Side-chain swaps in a nanobody designed against a haloacid dehalogenase-like hydrolase

The target was a haloacid dehalogenase-like hydrolase from the Terrabacteria group, possibly a single domain of the full protein.

Target sequence: MKKYILFDHDGVLVDTEFWYYKAGERALADIGFTLDKDQYLRDMTQSLGTWSQARAAGIDEQTISKQREVRNVYYQEYLRTEAIEIEGVVEALAELSKYVRMPS

Starting nanobody (VHH) sequence: QVQLQESGGGLVQAGGSLRLSCAASGYSIIGYIVGWYRQAPGKEREFVAAIFTSGSTEYADSVKGRFTISRDNAKNTVYLQMNSLKPEDTAVYYCAALDLISETWRYWGQGTQVTVSS

Computed backbone of the complex, before any changes:
């Protein structure tokens, strides 16, 4: 799997870690859960992922699974709106689309 | 795919210091969350420290105040400064990079042995 630092069209680096966090924050906010950033960072180092706080708060796994799919959609959306068209961006979006379930 | 290589391990007396290096190749380290794990014989691998792309750091409680993780982007290298070493710090130390999509430490170095004698 490839990981990229994406650039906007002004040449500024796009921090994929930041937008991945923002996508998770948004997906959890949709179900009324406020993601704590400091705990999120600790959870990531422990391979507990984005959803451990919600799980600890009693949110069920089926809700978490749905919001994981929603997070992937938001992340792809942020990458498109915050990135410029460059060689690495196309490859990153193509890799991400393999994991996103499109609603229809 | 990022390739990681540790160096700087060795034998040191209790109370001493070592600095481990994790040199990355293939990709820039600035785009990765990089961390250190360690594994003593017969024990599970345990988290030691991590540095995020923002520069924020996290440490295991057992090493807080003694170990410092840092990054030199120009050298594409992450360091672990280990001070006040204790015999229980004896382990193979592994550098790792986190795969953001899977949310797991997917890329690992080969490890470097640290031995702290009493």
């Amino acid at each position: 799997m490839k990981k990229y630092i994406l650039f906007d069209h002004d040449g500024v680096l796009v921090d994929t870690e930041f937008w991945y966090y923002k996508a998770g924050e948004r997906a959890l906010a949709d179900i009324g859960f406020t993601l704590d950033k400091d705990q999120y960072l600790r959870d990531m180092t422990q391979s507990l992922g984005t959803w451990s706080q919600a799980r600890a708060a009693g949110i069920d796994e089926q809700t978490i699974s749905k919001q994981r799919e929603v997070r992937n959609v938001y992340y792809q959306e942020y990458l498109r709106t915050e990135a410029i068209e460059i060689e690495g961006v196309v490859e990153a979006l193509a890799e991400l689309s393999k994991y996103v379930r499109m609603p229809s | 795919q990022v390739q990681l290589q540790e160096s700087g391990g060795g034998l040191v007396q209790a109370g001493g210091s070592l600095r481990l290096s994790c040199a990355a190749s293939g990709y820039s380290i600035i785009g990765y969350i990089v961390g250190w794990y360690r594994q003593a014989p017969g024990k599970e691998r345990e988290f030691v420290a991590a540095i995020f792309t923002s520069g924020s750091t996290e440490y295991a409680d057992s090493v807080k105040g003694r170990f410092t993780i840092s990054r030199d982007n120009a050298k594409n290298t992450v360091y672990l400064q280990m001070n006040s070493l204790k015999p229980e710090d004896t382990a193979v130390y592994y550098c790792a990079a986190l795969d953001l999509i899977s949310e797991t430490w997917r890329y690992w170095g080969q490890g470097t042995q640290v031995t702290v004698s009493s």

The site comprised helical target residues, including Glu17, Tyr20, Leu41, Met44, Thr45 and Arg71, and loop residues such as Gly49 and Thr50. The binder engaged it through its complementarity-determining loops (CDRs) and part of its framework. Numbering is sequential along each chain and follows no antibody scheme. Every structure and outcome was computed, and none was confirmed experimentally. Each candidate was made from and compared with the running best, initially the starting design.

In the Gly31Met and Glu103Val mutant, predicted binding was diminished. Binder Gly31 had no steady partner, but Glu103 in CDR3 had hydrogen-bonded to target Tyr20 and Thr50 and formed a salt bridge with Arg71. Valine cannot supply these polar bonds, a plausible cause, although the candidate could not be placed reliably.

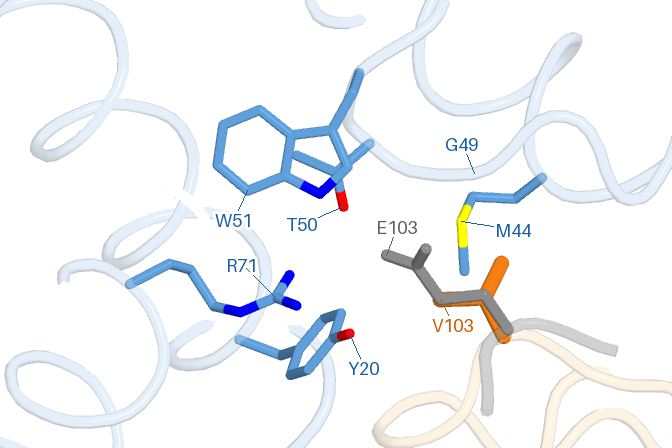
Glu103Val laid onto the earlier pose, with the old side chain gray, the new one orange, and target residues including Tyr20, Thr50 and Arg71 blue. Here and below, any dashes link polar atoms that lie close in one sampled model; the text goes by what most predictions agree on, which may be fewer bonds.

When Asp99Asn and Thr104Ile were introduced, binding was predicted to weaken. In CDR3, Asp99 had made no lasting contact and Thr104 had only grazed target Ser47. No dependable pose emerged, and these sparse contacts did not explain the loss.

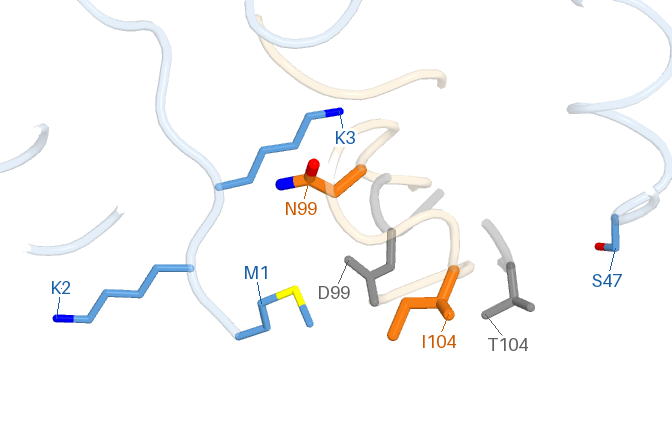
Thr104Ile and Asp99Asn laid onto the earlier pose, with target Met1, Lys2, Lys3 and Ser47.

Phe52Val with Glu103Trp left the binder's modelled hold looser. Phe52 in CDR2 had rested against target Glu17, Leu41 and Thr45. Valine offers less surface there, and tryptophan cannot replace glutamate's charge beside target Arg71. Either could have contributed, but the new pose was uncertain.

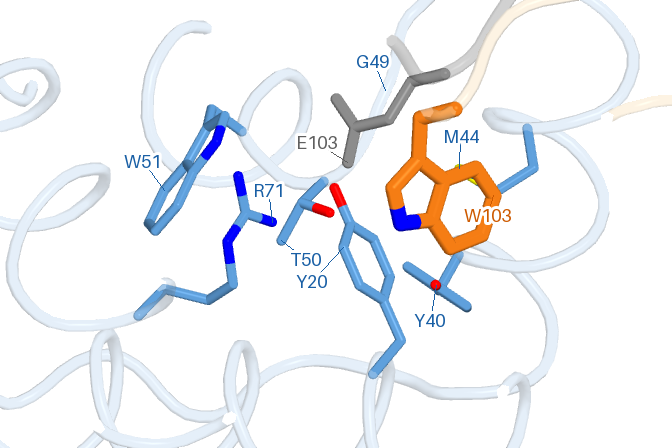
Glu103Trp laid onto the earlier pose, with target Tyr20, Met44, Thr50 and Arg71.

For Ile101Val with Glu103Ala, predicted affinity went down. Binder Ile101 had lain against target Met1, and alanine removed the carboxylate that had linked CDR3 to target Tyr20, Thr50 and Arg71. The complex was unresolved, though another loss without Glu103 suggested that this polar group mattered.

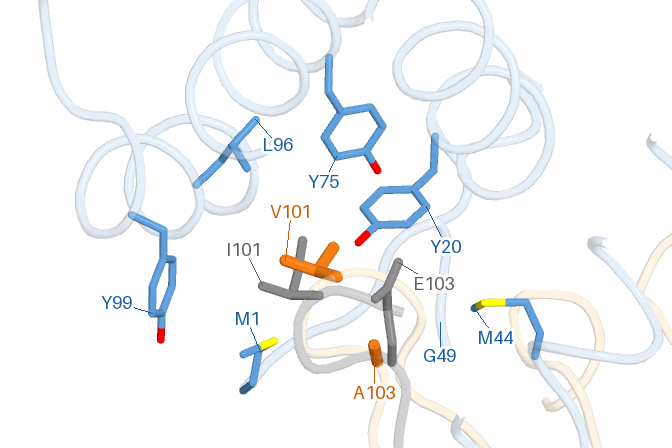
Glu103Ala and Ile101Val laid onto the earlier pose, with target Met1, Tyr20 and Met44.

The Gly31Phe and Ala50Tyr mutant showed diminished computed binding. Binder Ala50 had sat against target Thr45, while Gly31 had no regular contact. Aromatic rings at such small positions may have crowded the interface, but there was no trustworthy pose to confirm this.

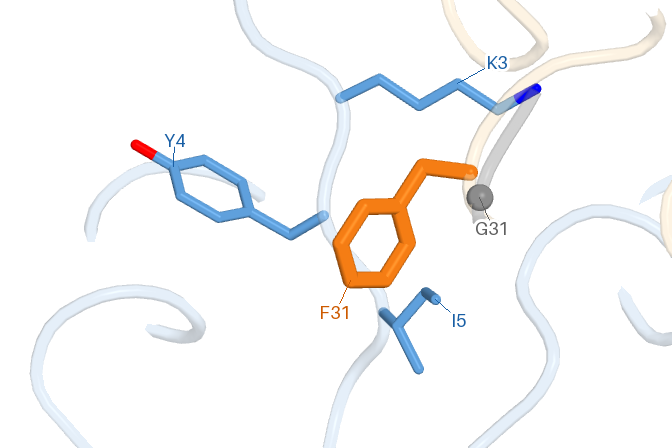
Gly31Phe laid onto the earlier pose, with target Lys3, Tyr4 and Ile5.

With Tyr27Phe and Ser56Leu introduced, binding was expected to weaken. Tyr27 in CDR1 had no consistent partner, and Ser56 in CDR2 had only brushed target Leu41. The candidate's placement was unclear, and the contacts offered no explanation.

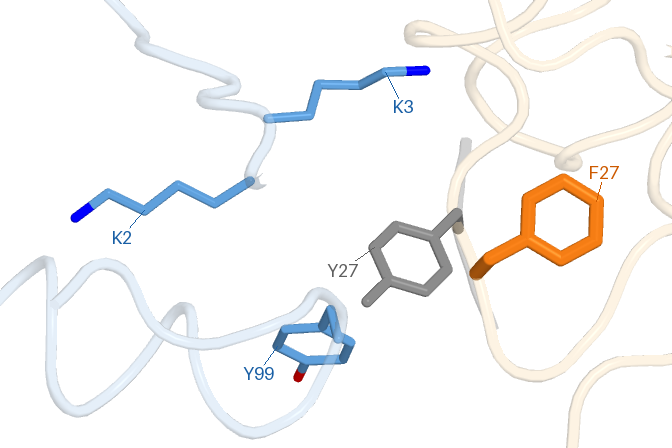
Tyr27Phe, with target Lys2, Lys3 and Tyr99.

Ile30Arg with Ile101Met left the predicted hold tighter. The pose shifted, and binder residue 101 exchanged its contact with target Met1 for packing against Tyr20 and Tyr75. Arg30 lightly touched target Asp10 and Val12, where isoleucine had made no steady contact. Flexible methionine fits well against aromatic rings, which may have helped, but neither swap was tested alone. Both were carried forward in the new running best.

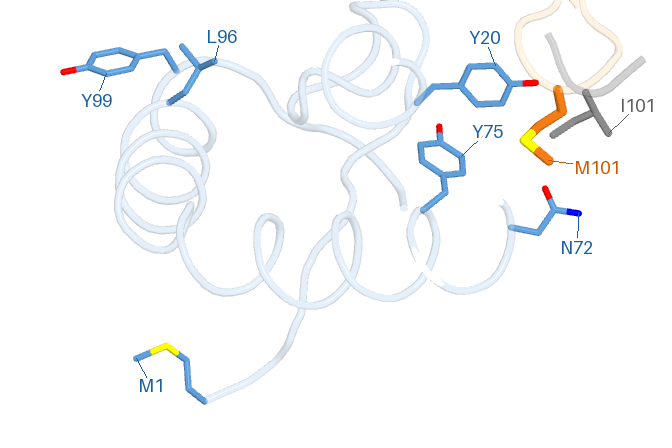
Ile101Met, with target Met1, Tyr20, Asn72 and Tyr75.

For Gly31Leu with Ser54Gly, computed affinity was essentially flat. Binder residue 31 still had no stable partner, and residue 54 still only skimmed target Glu17, consistent with both being peripheral. Neither swap was kept.

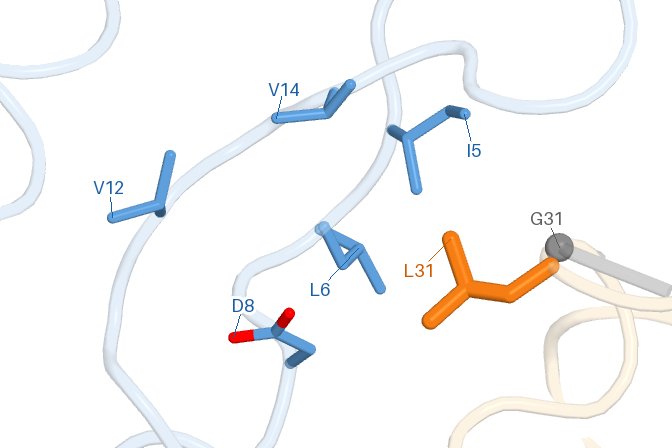
Gly31Leu, with target Ile5, Leu6, Asp8, Val12 and Val14.

In the Gly26Thr and Phe52Leu mutant, predicted binding was greatly diminished. Binder Gly26 had made no lasting contact, whereas Phe52 had covered target Glu17, Leu41 and Thr45. No reliable pose was obtained. Leucine is hydrophobic but lacks a flat ring, so shape may have mattered here.

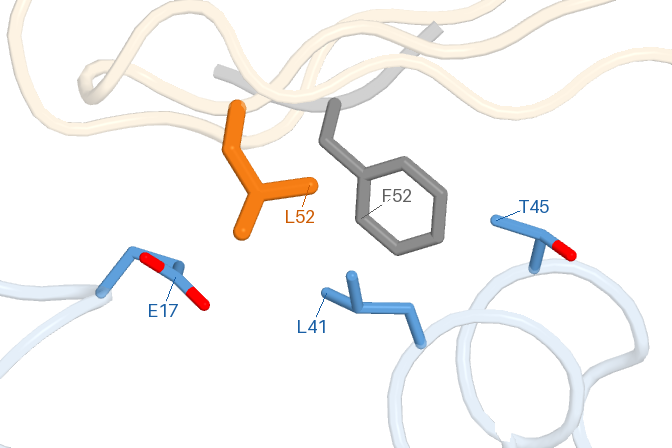
Phe52Leu, with target Glu17, Leu41 and Thr45.

When Ile33Thr and Phe52Leu were introduced, binding was predicted to weaken sharply. Both original binder residues had packed against target Glu17, and the candidate could not be positioned with confidence. A large loss recurring with Phe52Leu pointed toward the missing ring without isolating it.

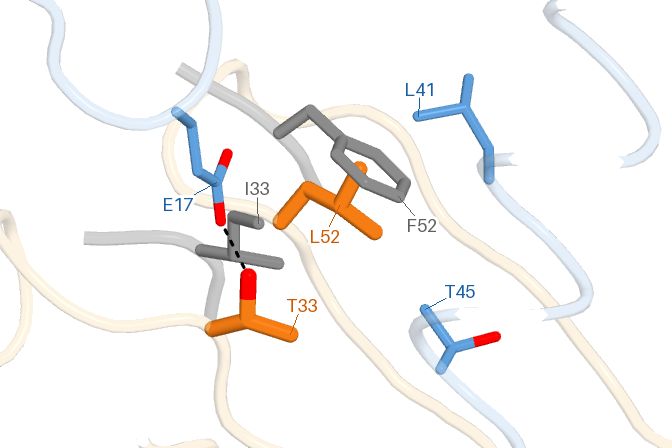
Phe52Leu and Ile33Thr, with target Glu17, Leu41 and Thr45.

Ile33Ala with Thr57Ile left the modelled hold much tighter. Binder Ala33 retained only a trace of isoleucine's contact with target Glu17, and residue 57 had no steady partner before or after. Elsewhere, binder Phe52 gained packing against target Met44 as binder Leu98 lost it, and the hydrogen bond from binder Trp105 moved from the backbone of target Thr45 to that of Met44. A smaller residue 33 may have let its neighbours settle differently, though Ile57 could also have acted indirectly. This candidate became the running best.

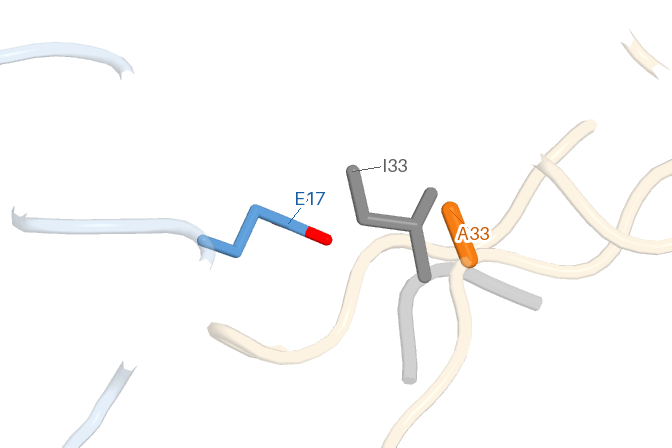
Ile33Ala, with target Glu17.

For Arg30Val with Phe52Gln, predicted affinity fell steeply. Binder Arg30 had no persistent contact by this stage, while Phe52 spanned target Glu17, Leu41, Met44 and Thr45. Polar glutamine probably suited this largely nonpolar patch poorly, although its position could not be established.

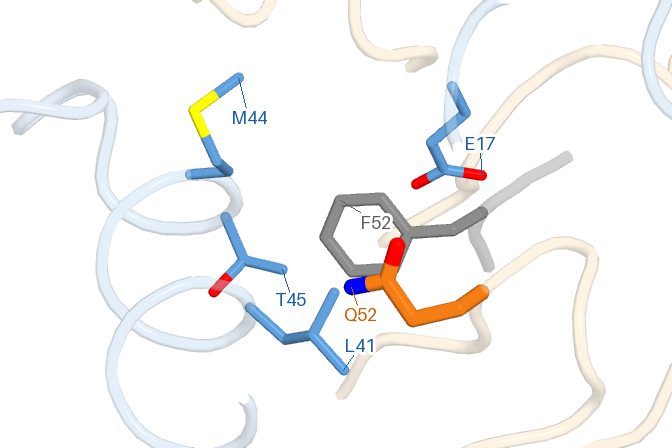
Phe52Gln, with target Glu17, Leu41, Met44 and Thr45.

In the Arg30Ile and Met101Pro mutant, computed binding was roughly preserved. Binder Ile30 gained faint contact with target Tyr4 and Leu6, while Pro101 lost methionine's packing against target Tyr75 and only grazed Tyr20. Neither Arg30 nor Met101 therefore appeared indispensable in this background, but the running best retained both.

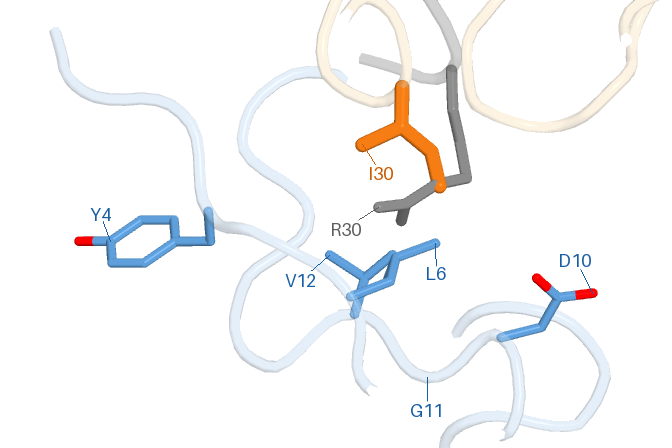
Arg30Ile, with target Tyr4, Leu6, Asp10 and Val12.

With Ile29Leu and Glu58Leu introduced, binding was expected to stay about the same. Binder residue 29 remained without a regular partner, and residue 58 kept target Leu41 while trading Thr45 for Arg42. The backbone of binder Trp105 gained a hydrogen bond to target Ser47, but binder Phe52 lost target Met44. These changes may have offset each other, and the swaps were not kept.

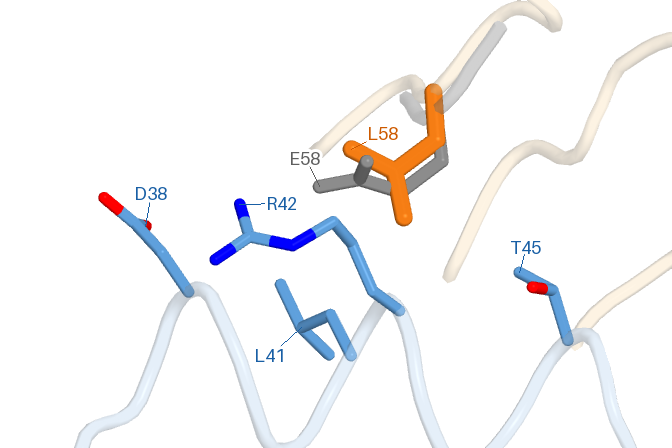
Glu58Leu, with target Asp38, Leu41, Arg42 and Thr45.

Leu100Tyr with Glu103Leu left the predicted hold far looser. Binder Tyr100 hydrogen-bonded to target Glu17 but gave up leucine's packing against Thr16 and Tyr20 and its backbone bond to Tyr20. Binder Leu103 still lay against target Tyr20 and Met44, without glutamate's hydrogen bonds or salt bridge. Binder Met101 also lost target Tyr20, suggesting that the remaining packing could not replace the network around that residue.

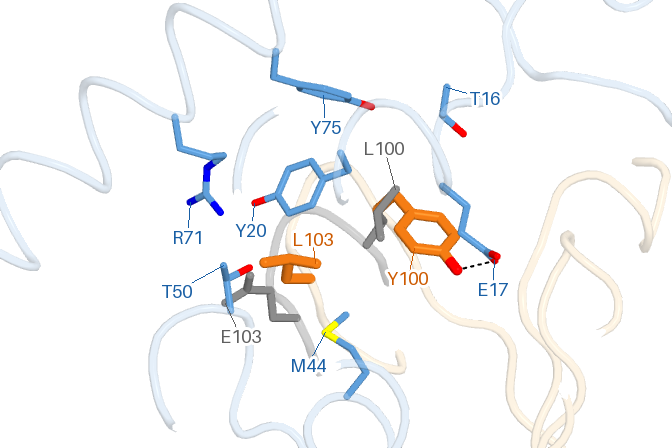
Glu103Leu and Leu100Tyr, with target Glu17, Tyr20, Met44, Thr50 and Arg71.

For Thr53Val with Ser54Lys, modelled affinity went down. Binder Val53 kept the packing and backbone hydrogen bond to target Glu17 but lost the bond made by threonine's hydroxyl. Binder Lys54 formed a salt bridge with target Asp15, whereas serine had merely brushed Glu17. Since valine and threonine are similar in size, the missing hydroxyl may have outweighed the new charge pair.

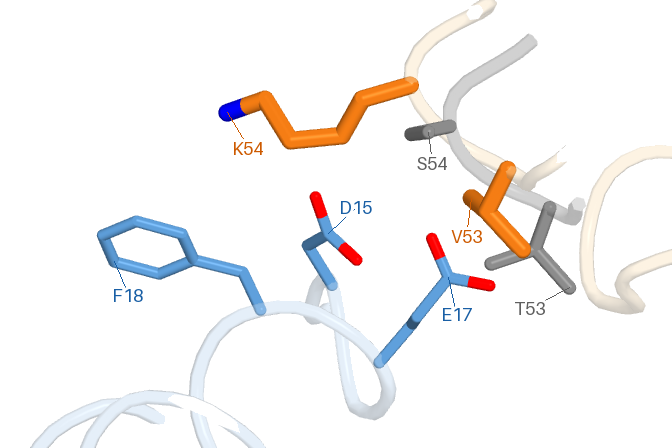
Thr53Val and Ser54Lys, with target Asp15, Glu17 and Phe18.

The Phe52Trp and Ser54Glu mutant showed diminished predicted binding. Binder Trp52 kept target Leu41 and Met44 but lost Glu17 and Thr45, so the larger ring apparently fitted less well. Binder Glu54 made only glancing contact with target Glu17 and Lys37, and placing its negative charge near Glu17 may also have been unfavorable.

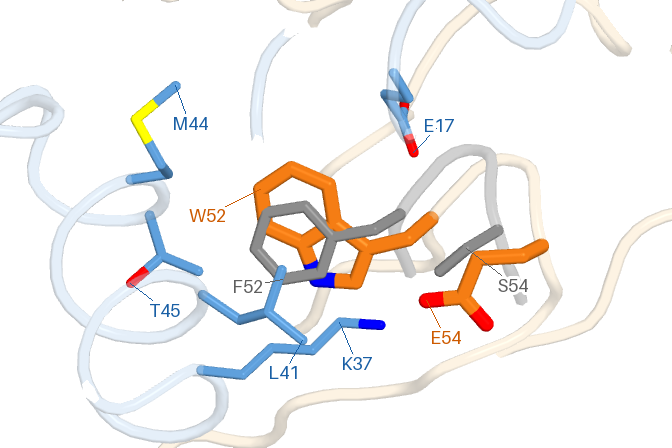
Phe52Trp and Ser54Glu, with target Glu17, Lys37, Leu41, Met44 and Thr45.

When Ser56Asp and Leu100Gly were introduced, binding was predicted to weaken greatly. Binder Asp56 gained a salt bridge with target Lys37 and closer packing against Leu41. Binder Gly100, however, scarcely reached target Thr16 and Tyr20 and lost the backbone bond to Tyr20. Binder Met101, Glu103 and Trp105 also shed contacts, suggesting that glycine both removed packing surface and loosened CDR3.

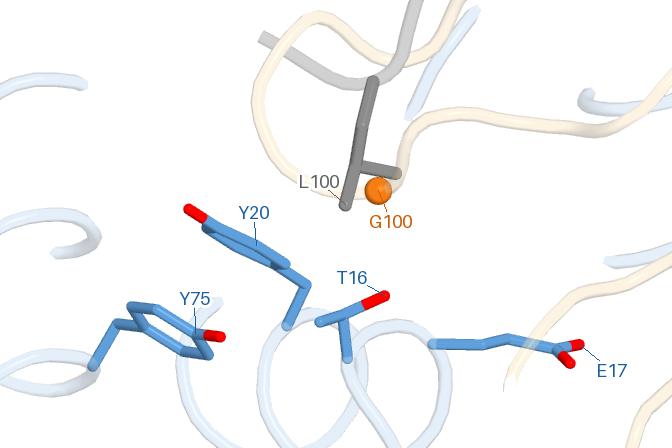
Leu100Gly, with target Thr16, Glu17, Tyr20 and Tyr75.

Leu100Val with Trp105Leu left the computed hold much looser. Binder Val100 still met target Glu17 and Tyr20 but lost Thr16 and the backbone bond to Tyr20. Binder Leu105 bonded through its backbone to target Ser47, but tryptophan's packing against Met44 and Thr45 and its bond to the Met44 backbone were gone. Binder Phe52 and Glu58 lost contacts with the same patch. Both smaller side chains plausibly contributed.

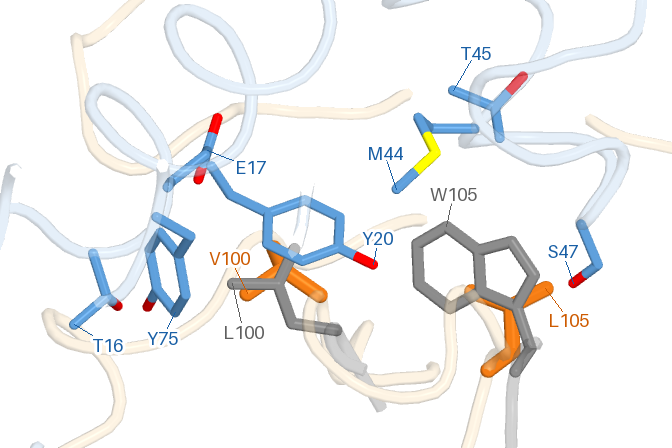
Leu100Val and Trp105Leu, with target Thr16, Tyr20, Met44, Thr45 and Ser47.

The best design overall carried Ile30Arg, Ile33Ala, Thr57Ile and Ile101Met. Its predicted binding was far better than that of the starting design, and its interface was modelled with moderate confidence.

Final sequence: QVQLQESGGGLVQAGGSLRLSCAASGYSIRGYAVGWYRQAPGKEREFVAAIFTSGSIEYADSVKGRFTISRDNAKNTVYLQMNSLKPEDTAVYYCAALDLMSETWRYWGQGTQVTVSS

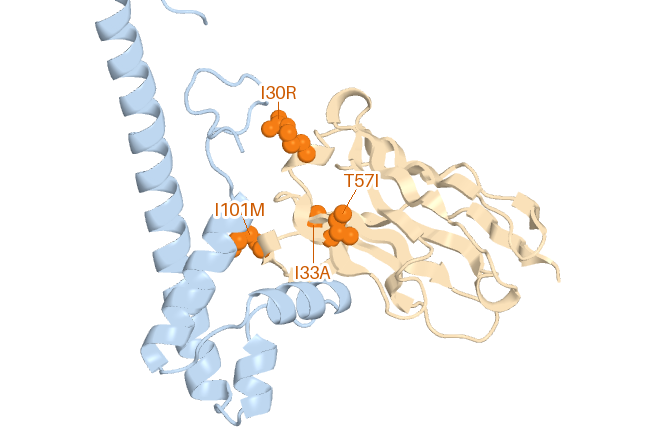
The whole final complex, with the target pale blue, the binder pale orange and side chains that differ from the start as orange spheres.

Because swaps came in pairs, the preferences at individual positions remained inferences. In CDR2, the predictions favored phenylalanine at 52 across target Glu17, Leu41, Met44 and Thr45, and threonine at 53 to offer a hydroxyl to target Glu17. In CDR3, they favored leucine at 100 against target Thr16, Glu17 and Tyr20, glutamate at 103 to bond with target Tyr20, Thr50 and Arg71, and tryptophan at 105 over target Met44 and Thr45. Framework Tyr37 and Phe47 also contacted target Thr45 but were never varied.

The predictions further favored a small alanine at binder position 33 together with isoleucine at 57, and methionine at 101 together with arginine at 30, although the latter pair proved replaceable. They disfavored aliphatic, polar or larger residues at 52, nonpolar residues at 103, and smaller or aromatic residues at 100. New salt bridges at the edge of the site did not rescue predicted binding in candidates that had lost central contacts.